Nanobody variants against a DUF3850 domain-containing protein from Eubacteriales

Target sequence: MLDARIGDIVIMNNKYYVPKEKQGKEFEVVSEPWNLCGTMVVKLEGVRGGYAMDGLDLICRSESEGK

Starting nanobody: QVQLQESGGGSVQAGGSLRLSCVASGSISSFFAMDWYRQAPGKQRELVAGISNRDVTNYGDFVKGRFTISRDNAKNTVYLQMDSLKPEDTAVYYCAALSFRYGTIDPDYWGHGTQVTVSS

Modelled complex:
Amino acid sequence: MLDARIGDIVIMNNKYYVPKEKQGKEFEVVSEPWNLCGTMVVKLEGVRGGYAMDGLDLICRSESEGK
Amino acid sequence: QVQLQESGGGSVQAGGSLRLSCVASGSISSFFAMDWYRQAPGKQRELVAGISNRDVTNYGDFVKGRFTISRDNAKNTVYLQMDSLKPEDTAVYYCAALSFRYGTIDPDYWGHGTQVTVSS
Repeated sequence: MLDARIGDIVIMNNKYYVPKEKQGKEFEVVSEPWNLCGTMVVKLEGVRGGYAMDGLDLICRSESEGK
Repeated sequence: QVQLQESGGGSVQAGGSLRLSCVASGSISSFFAMDWYRQAPGKQRELVAGISNRDVTNYGDFVKGRFTISRDNAKNTVYLQMDSLKPEDTAVYYCAALSFRYGTIDPDYWGHGTQVTVSS
């Protein structure tokens, strides 16, 4: 399972059917993971609600280097 | 349109117990889950407990076995039994009903909240 971090860039991996306009789209993780009744979710920028983490693949890990 | 009404809040001394109720105006079994959240002043809203339509439960780490969520589908009611209360449990407690759609779990409805105050 993805261990998502704020700032990670992810893509929906089609486990939960991805609407055409979101297919192949990259999303930024904007929250830490939380448990919704046995489902681990994160908040994605521009997506309402919590997205199930097992439906996401990591594209780019957040890098918290000093500016 | 579903309405949620919390009750059972109040003031209690540390070590005491309270039982919160959340009554829905519609069938709670049609949602993915029912949750209790809490928010203390100056803090972010945090999950206390949740129960799915399949009776899968989960609890926030701070609960440590002190609270128990349950539901009664015939009464469209979700309960939170809170035992061994601590002053740190002082917060407004909210009931929420959650839907699962296309990978997304979203609280569709929130109650108005009920105040719990625990004094030492």

The site on the DUF3850 protein combined strand residues L36, T39, G50 and A52 with loop residues Y16, Y17, C37, R48 and G49. The nanobody's CDR3 lay along a strand, with G103 and I105 forming backbone hydrogen bonds to target A52 and G50, respectively. Binder I105 also packed against target L36 and T39, L98 against target L36, F100 against target Y16, and Y102 against target Y17. Binder D106 rested on target R48 and G49 and formed a salt bridge with the arginine. A33 in CDR1 and V56 and N58 in CDR2 gathered around target C37.

Everything said here about structures and binding comes from computed predictions, not measurements. Residues are numbered sequentially along each chain rather than by an antibody scheme. All substitutions were in the binder, and each variant was built on and compared with the best design so far, called the reference.

The first variant paired S52E in CDR2 with L98G in CDR3 and underperformed in silico. Binder S52 had grazed target C37 and L98 had leaned on target L36, but the variant could not be placed reliably. Either the added charge or the missing hydrophobic side chain could have been responsible.

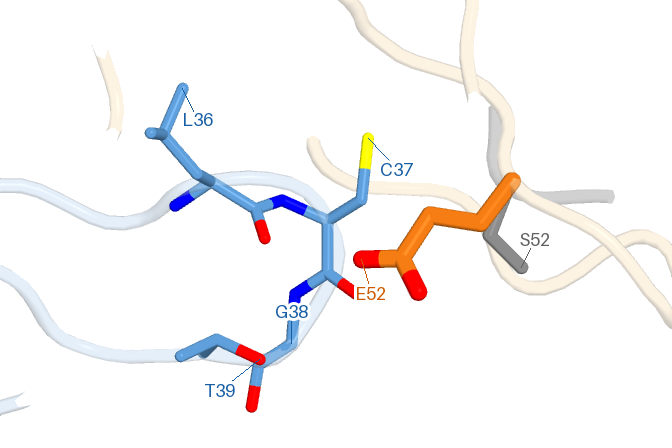
S52E overlaid on the reference pose near target L36, C37 and T39, with the old side chain in gray, the new one in orange and target residues in blue. Each close-up shows one of several predicted models, with close polar atoms joined by dashes; the discussion ignores those that don't recur across predictions.

Y102I in CDR3 gave a predicted loss. The tyrosine had rested against target Y17, and with isoleucine no dependable binding mode emerged. A side chain branched close to the backbone may have suited this part of the loop poorly.

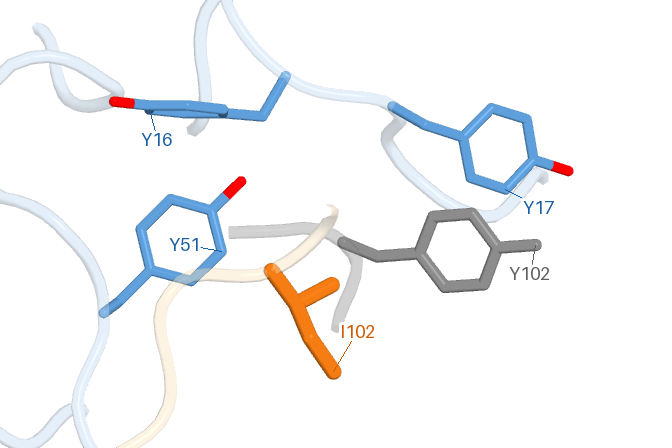
Y102I beside target Y16, Y17 and Y51.

With F100Y, Y102T and P107D together in CDR3, the modelled interface deteriorated. The original residues had met target Y16, Y17 and, marginally, R48, respectively. The variant's position on the target was uncertain, and the loss could not be assigned to any one substitution.

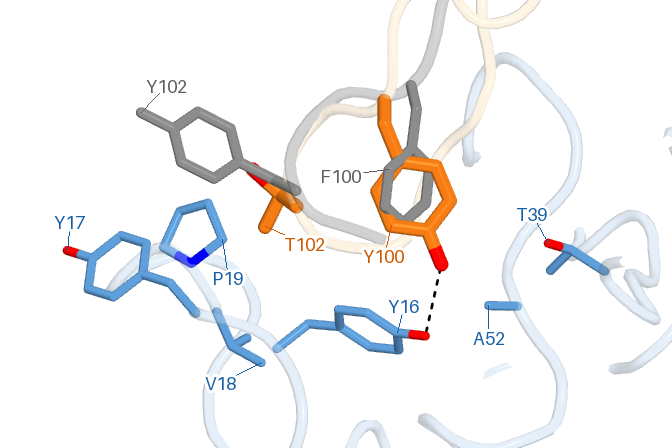
F100Y and Y102T near target Y16, Y17, P19 and T39.

D106R in CDR3 left predicted affinity about the same, and the reference was retained. The salt bridge to target R48 gave way to two positive charges close together, although the new arginine still packed against R48. Contact with target G49 was lost, as was that between binder A33 and target C37. Tolerance of a charge reversal suggested that the salt bridge contributed little.

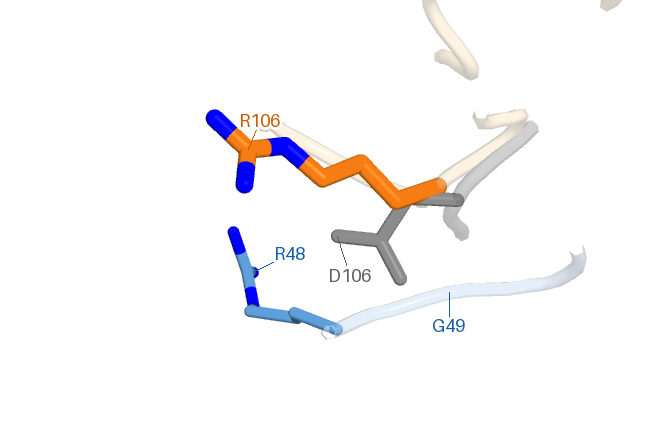
D106R next to target R48 and G49.

The CDR3 combination G103E, I105H and D106K was expected to reduce affinity. It replaced both residues that paired with the target backbone, at A52 and G50, along with the partner of target R48, and yielded no trustworthy complex. Disturbed strand pairing or poorer hydrophobic packing was plausible, but the effects were not separated.

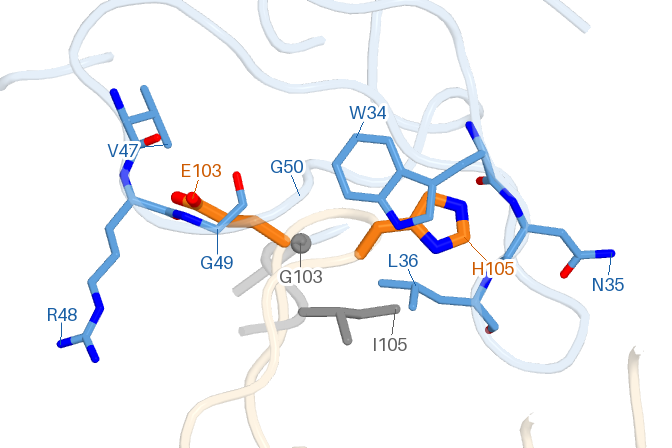
G103E and I105H overlaid on the reference pose, with target L36, V47, R48 and G50.

I105L in CDR3 underperformed in silico. Isoleucine had packed against target L36 and T39 while its backbone bonded to target G50, whereas the leucine variant found no well-defined placement. Since the two side chains are alike in size and hydrophobicity, shape or the strand preference of beta-branched isoleucine probably mattered.

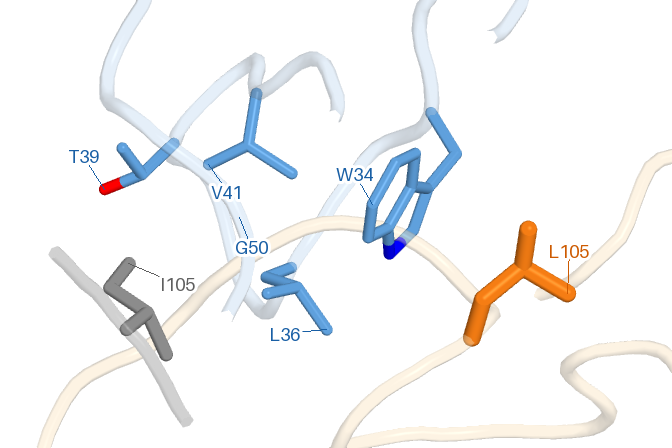
I105L overlaid on the reference pose among target L36, T39, V41 and G50.

F100R in CDR3 produced a predicted gain and became the reference. Phenylalanine had only packed against target Y16, while arginine kept that packing and added a hydrogen bond to it. Binder Y102 also shifted from target Y17 to M12, K22 and Y51. A long side chain with a charged tip appeared to suit the partly polar surface around the target tyrosine.

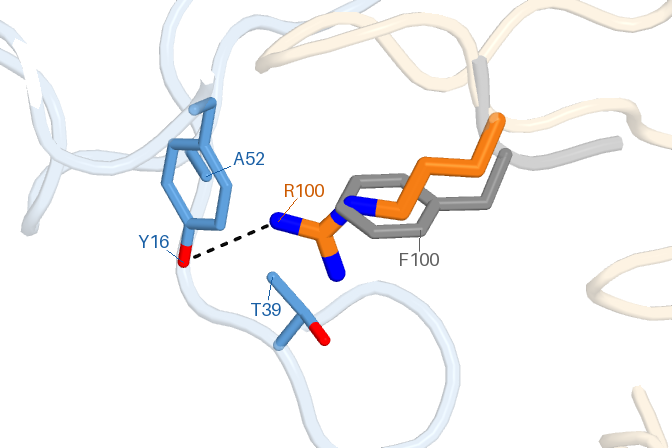
F100R with target Y16, T39 and A52.

R100L, at the same position, brought a large predicted loss. Leucine could not supply arginine's hydrogen bond to target Y16, and the complex was no longer predicted with confidence. Like the comparison with phenylalanine, this argued against a purely hydrophobic residue here.

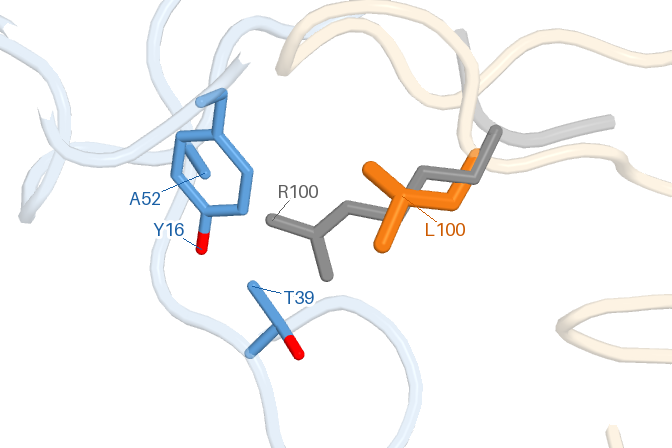
R100L with target Y16, T39 and A52.

With I51A in CDR2, the modelled interface deteriorated. Binder I51 had only brushed target C37, yet the alanine variant had no reliable position on the target. So slight a contact did not explain the result.

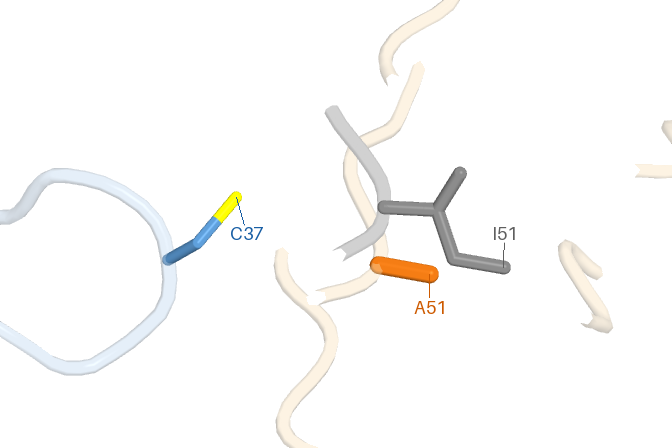
I51A near target C37.

N58Q in CDR2 was expected to enhance affinity and was carried forward. In the reference, asparagine had hydrogen-bonded to the backbone of target N35 and packed against C37. Glutamine bonded to the backbones of both, probably because its extra methylene extended the amide's reach. Elsewhere, binder F32 gained contact with target L36, and Y102 returned to target Y17 from M12, P19 and K22.

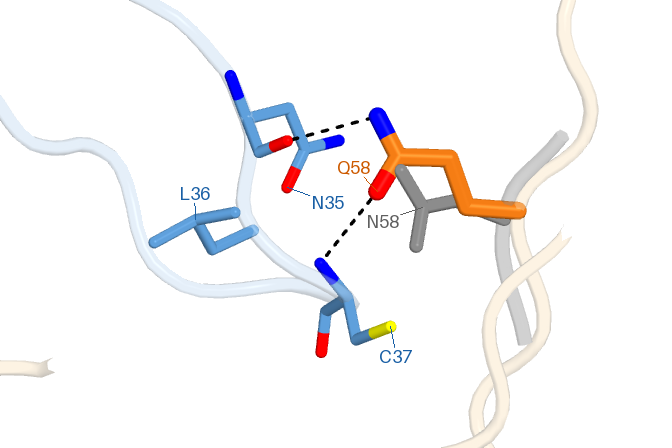
N58Q alongside target N35, L36 and C37.

D35S in CDR1 together with P107I in CDR3 outperformed the reference in silico, and both were kept. Binder D35 had made only glancing contact with target C37, and neither S35 nor either residue at 107 touched the target consistently. Binder F32 lost its contact with target L36. The contacts did not account for the gain, and neither substitution could be credited alone.

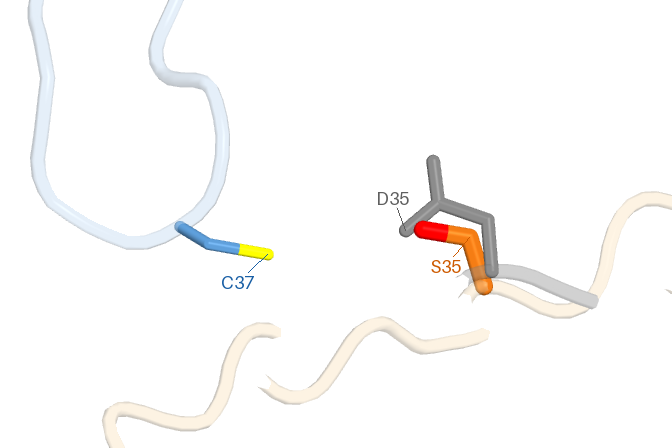
D35S near target C37.

T104Q in CDR3 made no appreciable predicted difference and was not adopted. Threonine had skimmed the target from V47 to Y51. Glutamine packed against target V47, R48 and Y51 and hydrogen-bonded to the R48 backbone, while binder Y102 traded target Y17 for M12, P19 and a hydrogen bond to K22. The added contacts may have been offset by the cost of ordering a more flexible side chain.

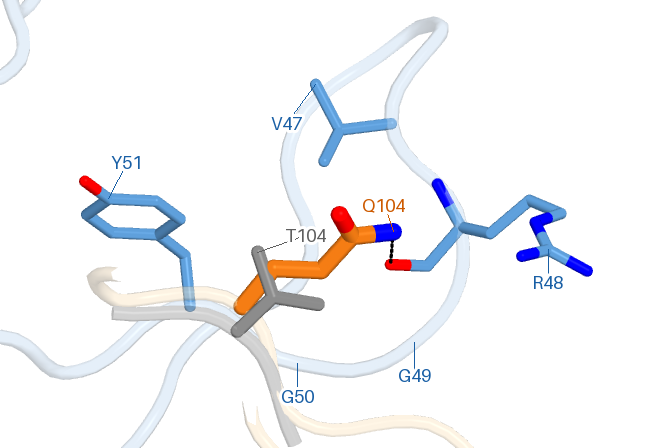
T104Q along the target stretch from V47 to Y51.

I105N in CDR3 was expected to reduce affinity sharply. Isoleucine had covered target L36 and T39 and paired with the G50 backbone, while the asparagine variant could not be positioned with any certainty. A polar amide was probably a poor match for this largely hydrophobic patch.

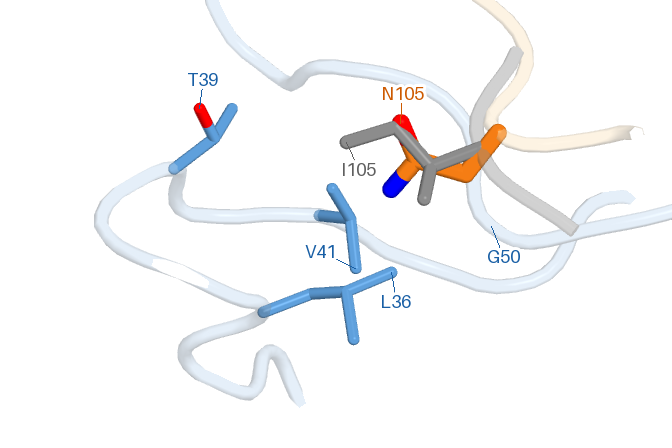
I105N among target L36, T39, V41 and G50.

When I51S in CDR2 was combined with Y102G and T104Q in CDR3, the modelled interface improved, and this variant became the reference. Binder S51, like isoleucine before it, hardly reached target C37. G102 gave up the tyrosine's packing on target Y17 and only grazed Y16 and Y17. Q104 again lay against target V47, R48 and Y51 and bonded to the R48 backbone. Because T104Q alone had been neutral, the gain seemed to need at least one of the other substitutions. Glycine might have let the loop settle more comfortably, but no variant isolated that effect.

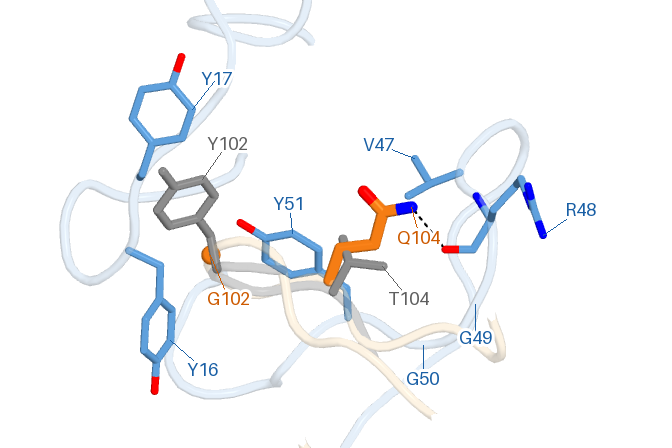
Y102G and T104Q with target Y16, Y17, V47, R48 and Y51.

G103V in CDR3 gave a predicted loss. Valine kept the backbone bond to target A52, added another to Y17, and packed against target M12, Y16, Y51 and G55. However, binder R100 lost its hydrogen bond to target Y16, and Q104 left target V47 while gaining a hydrogen bond to Y51. Making room for a side chain may have displaced the neighboring loop residues.

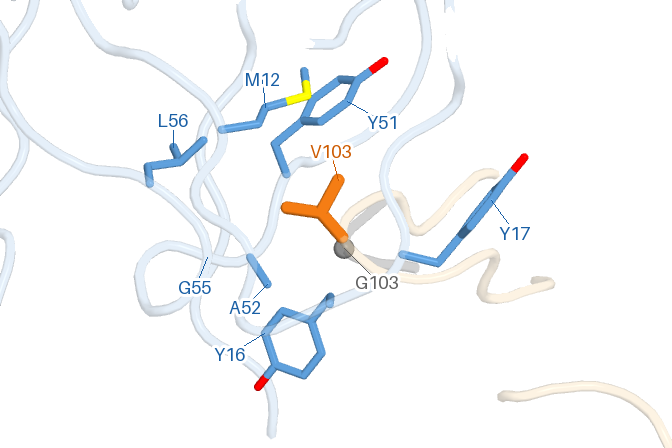
G103V among target M12, Y16, Y17, Y51, A52 and G55.

G102L in CDR3 underperformed in silico by a wide margin. Leucine packed against target Y17, which glycine had scarcely reached, and binder L98 gained contact with target L36. These additions did not explain the loss, which may instead have reflected a loop conformation more accessible to glycine.

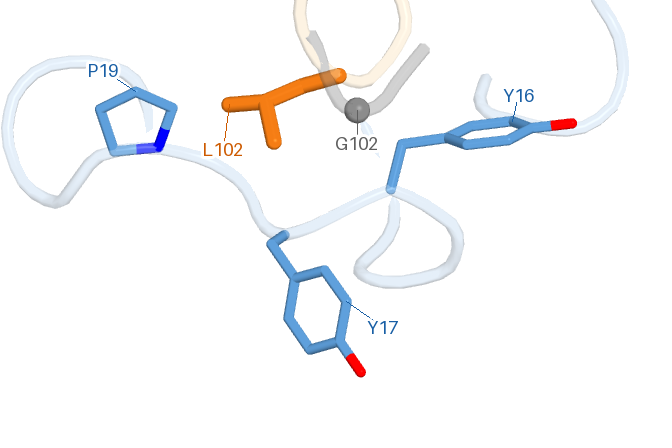
G102L beside target Y16, Y17 and P19.

F32W in CDR1 with G102D and G103S in CDR3 resulted in a large predicted loss. Tryptophan packed against target L36, C37 and T39, which phenylalanine had only brushed. D102 met target Y17, and S103 met target Y16 and Y51 while keeping the backbone bond to A52. Meanwhile, binder R100 lost a hydrogen bond to target T39, and D106 lost its packing on target R48. Replacing both glycines was a likely cause given the single substitutions at those positions, though the tryptophan's share was unknown.

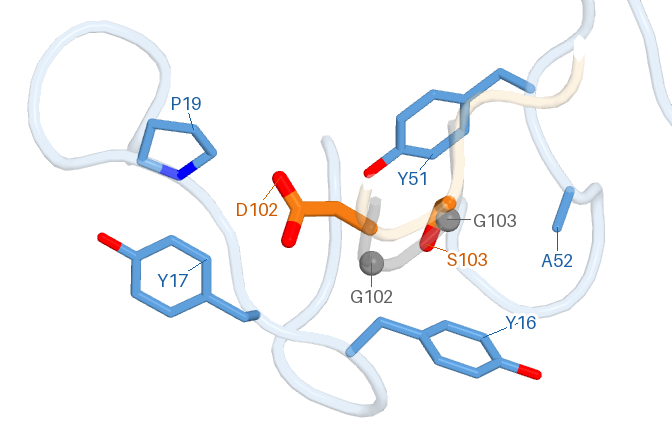
G102D and G103S near target Y16, Y17, Y51 and A52.

With R100K in CDR3, predicted affinity held about steady, and arginine stayed in the reference. Arginine had packed against target Y16 and hydrogen-bonded to Y16 and T39, whereas lysine made only faint contact with Y16. The long, positively charged character they share therefore seemed more important than those particular bonds.

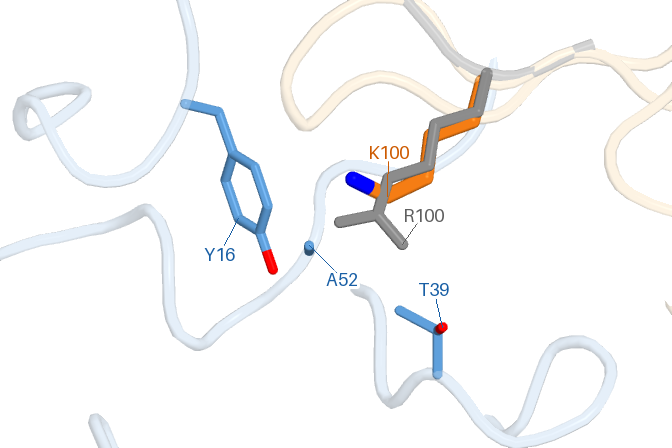
R100K with target Y16, T39 and A52.

The CDR2 reversion Q58N was expected to reduce affinity. Glutamine had packed against target N35 and C37 and bonded to both backbones, but asparagine hardly reached either. Binder L98 gained contact with target L36 without making up the difference. This supported the inference that the longer amide fitted better.

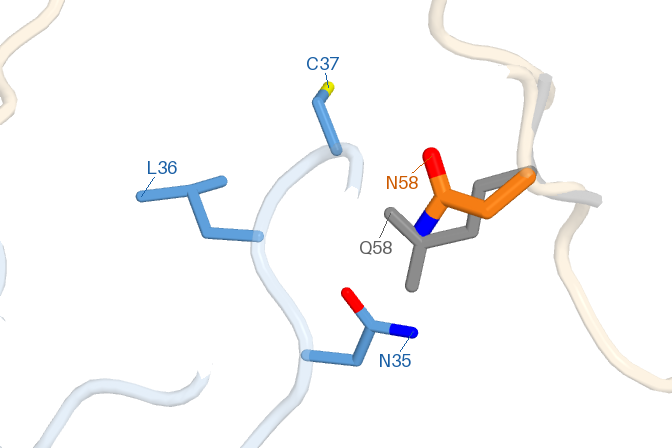
Q58N alongside target N35, L36 and C37.

The best design overall carried D35S, I51S, N58Q, F100R, Y102G, T104Q and P107I. It far outperformed the starting nanobody in silico, and its interface was predicted with confidence.

Final sequence: QVQLQESGGGSVQAGGSLRLSCVASGSISSFFAMSWYRQAPGKQRELVAGSSNRDVTQYGDFVKGRFTISRDNAKNTVYLQMDSLKPEDTAVYYCAALSRRGGQIDIDYWGHGTQVTVSS

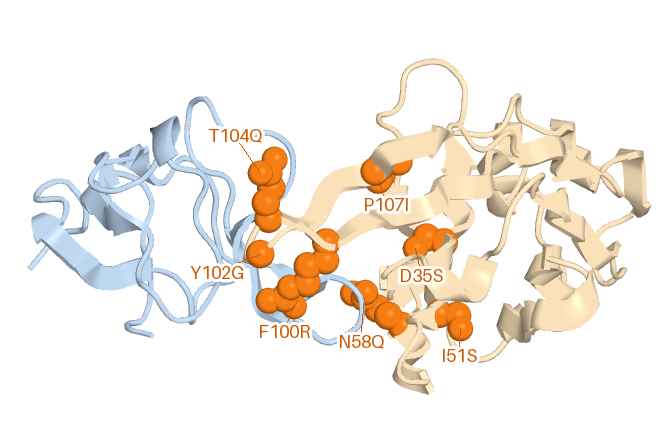
The whole final complex, with the target in pale blue, the binder in pale orange and the side chains that differ from the start as orange spheres.

Against this target, the predictions favored a CDR3 that paired its backbone with target G50 and A52 through binder positions 105 and 103. Isoleucine was preferred at 105, over target L36 and T39, where even leucine fell short. Glycine was favored at 103 and, in the final loop, at 102. Position 100 did best with a long, positively charged side chain near target Y16, either arginine or lysine. In CDR2, glutamine at 58 reached the backbone of target N35 and C37, while binder A33 and V56 packed around that cysteine. Binder Q104 and D106 covered the area around target R48, although neither the glutamine alone nor the salt bridge showed a clear predicted benefit. Binder S35, S51 and I107 arrived only in combinations, so their individual value remained unknown.

The predictions argued against a hydrophobic residue at 100, a polar or differently branched one at 105, a shorter amide at 58, and replacing the glycines at 102 and 103, even where the new side chains touched more of the target.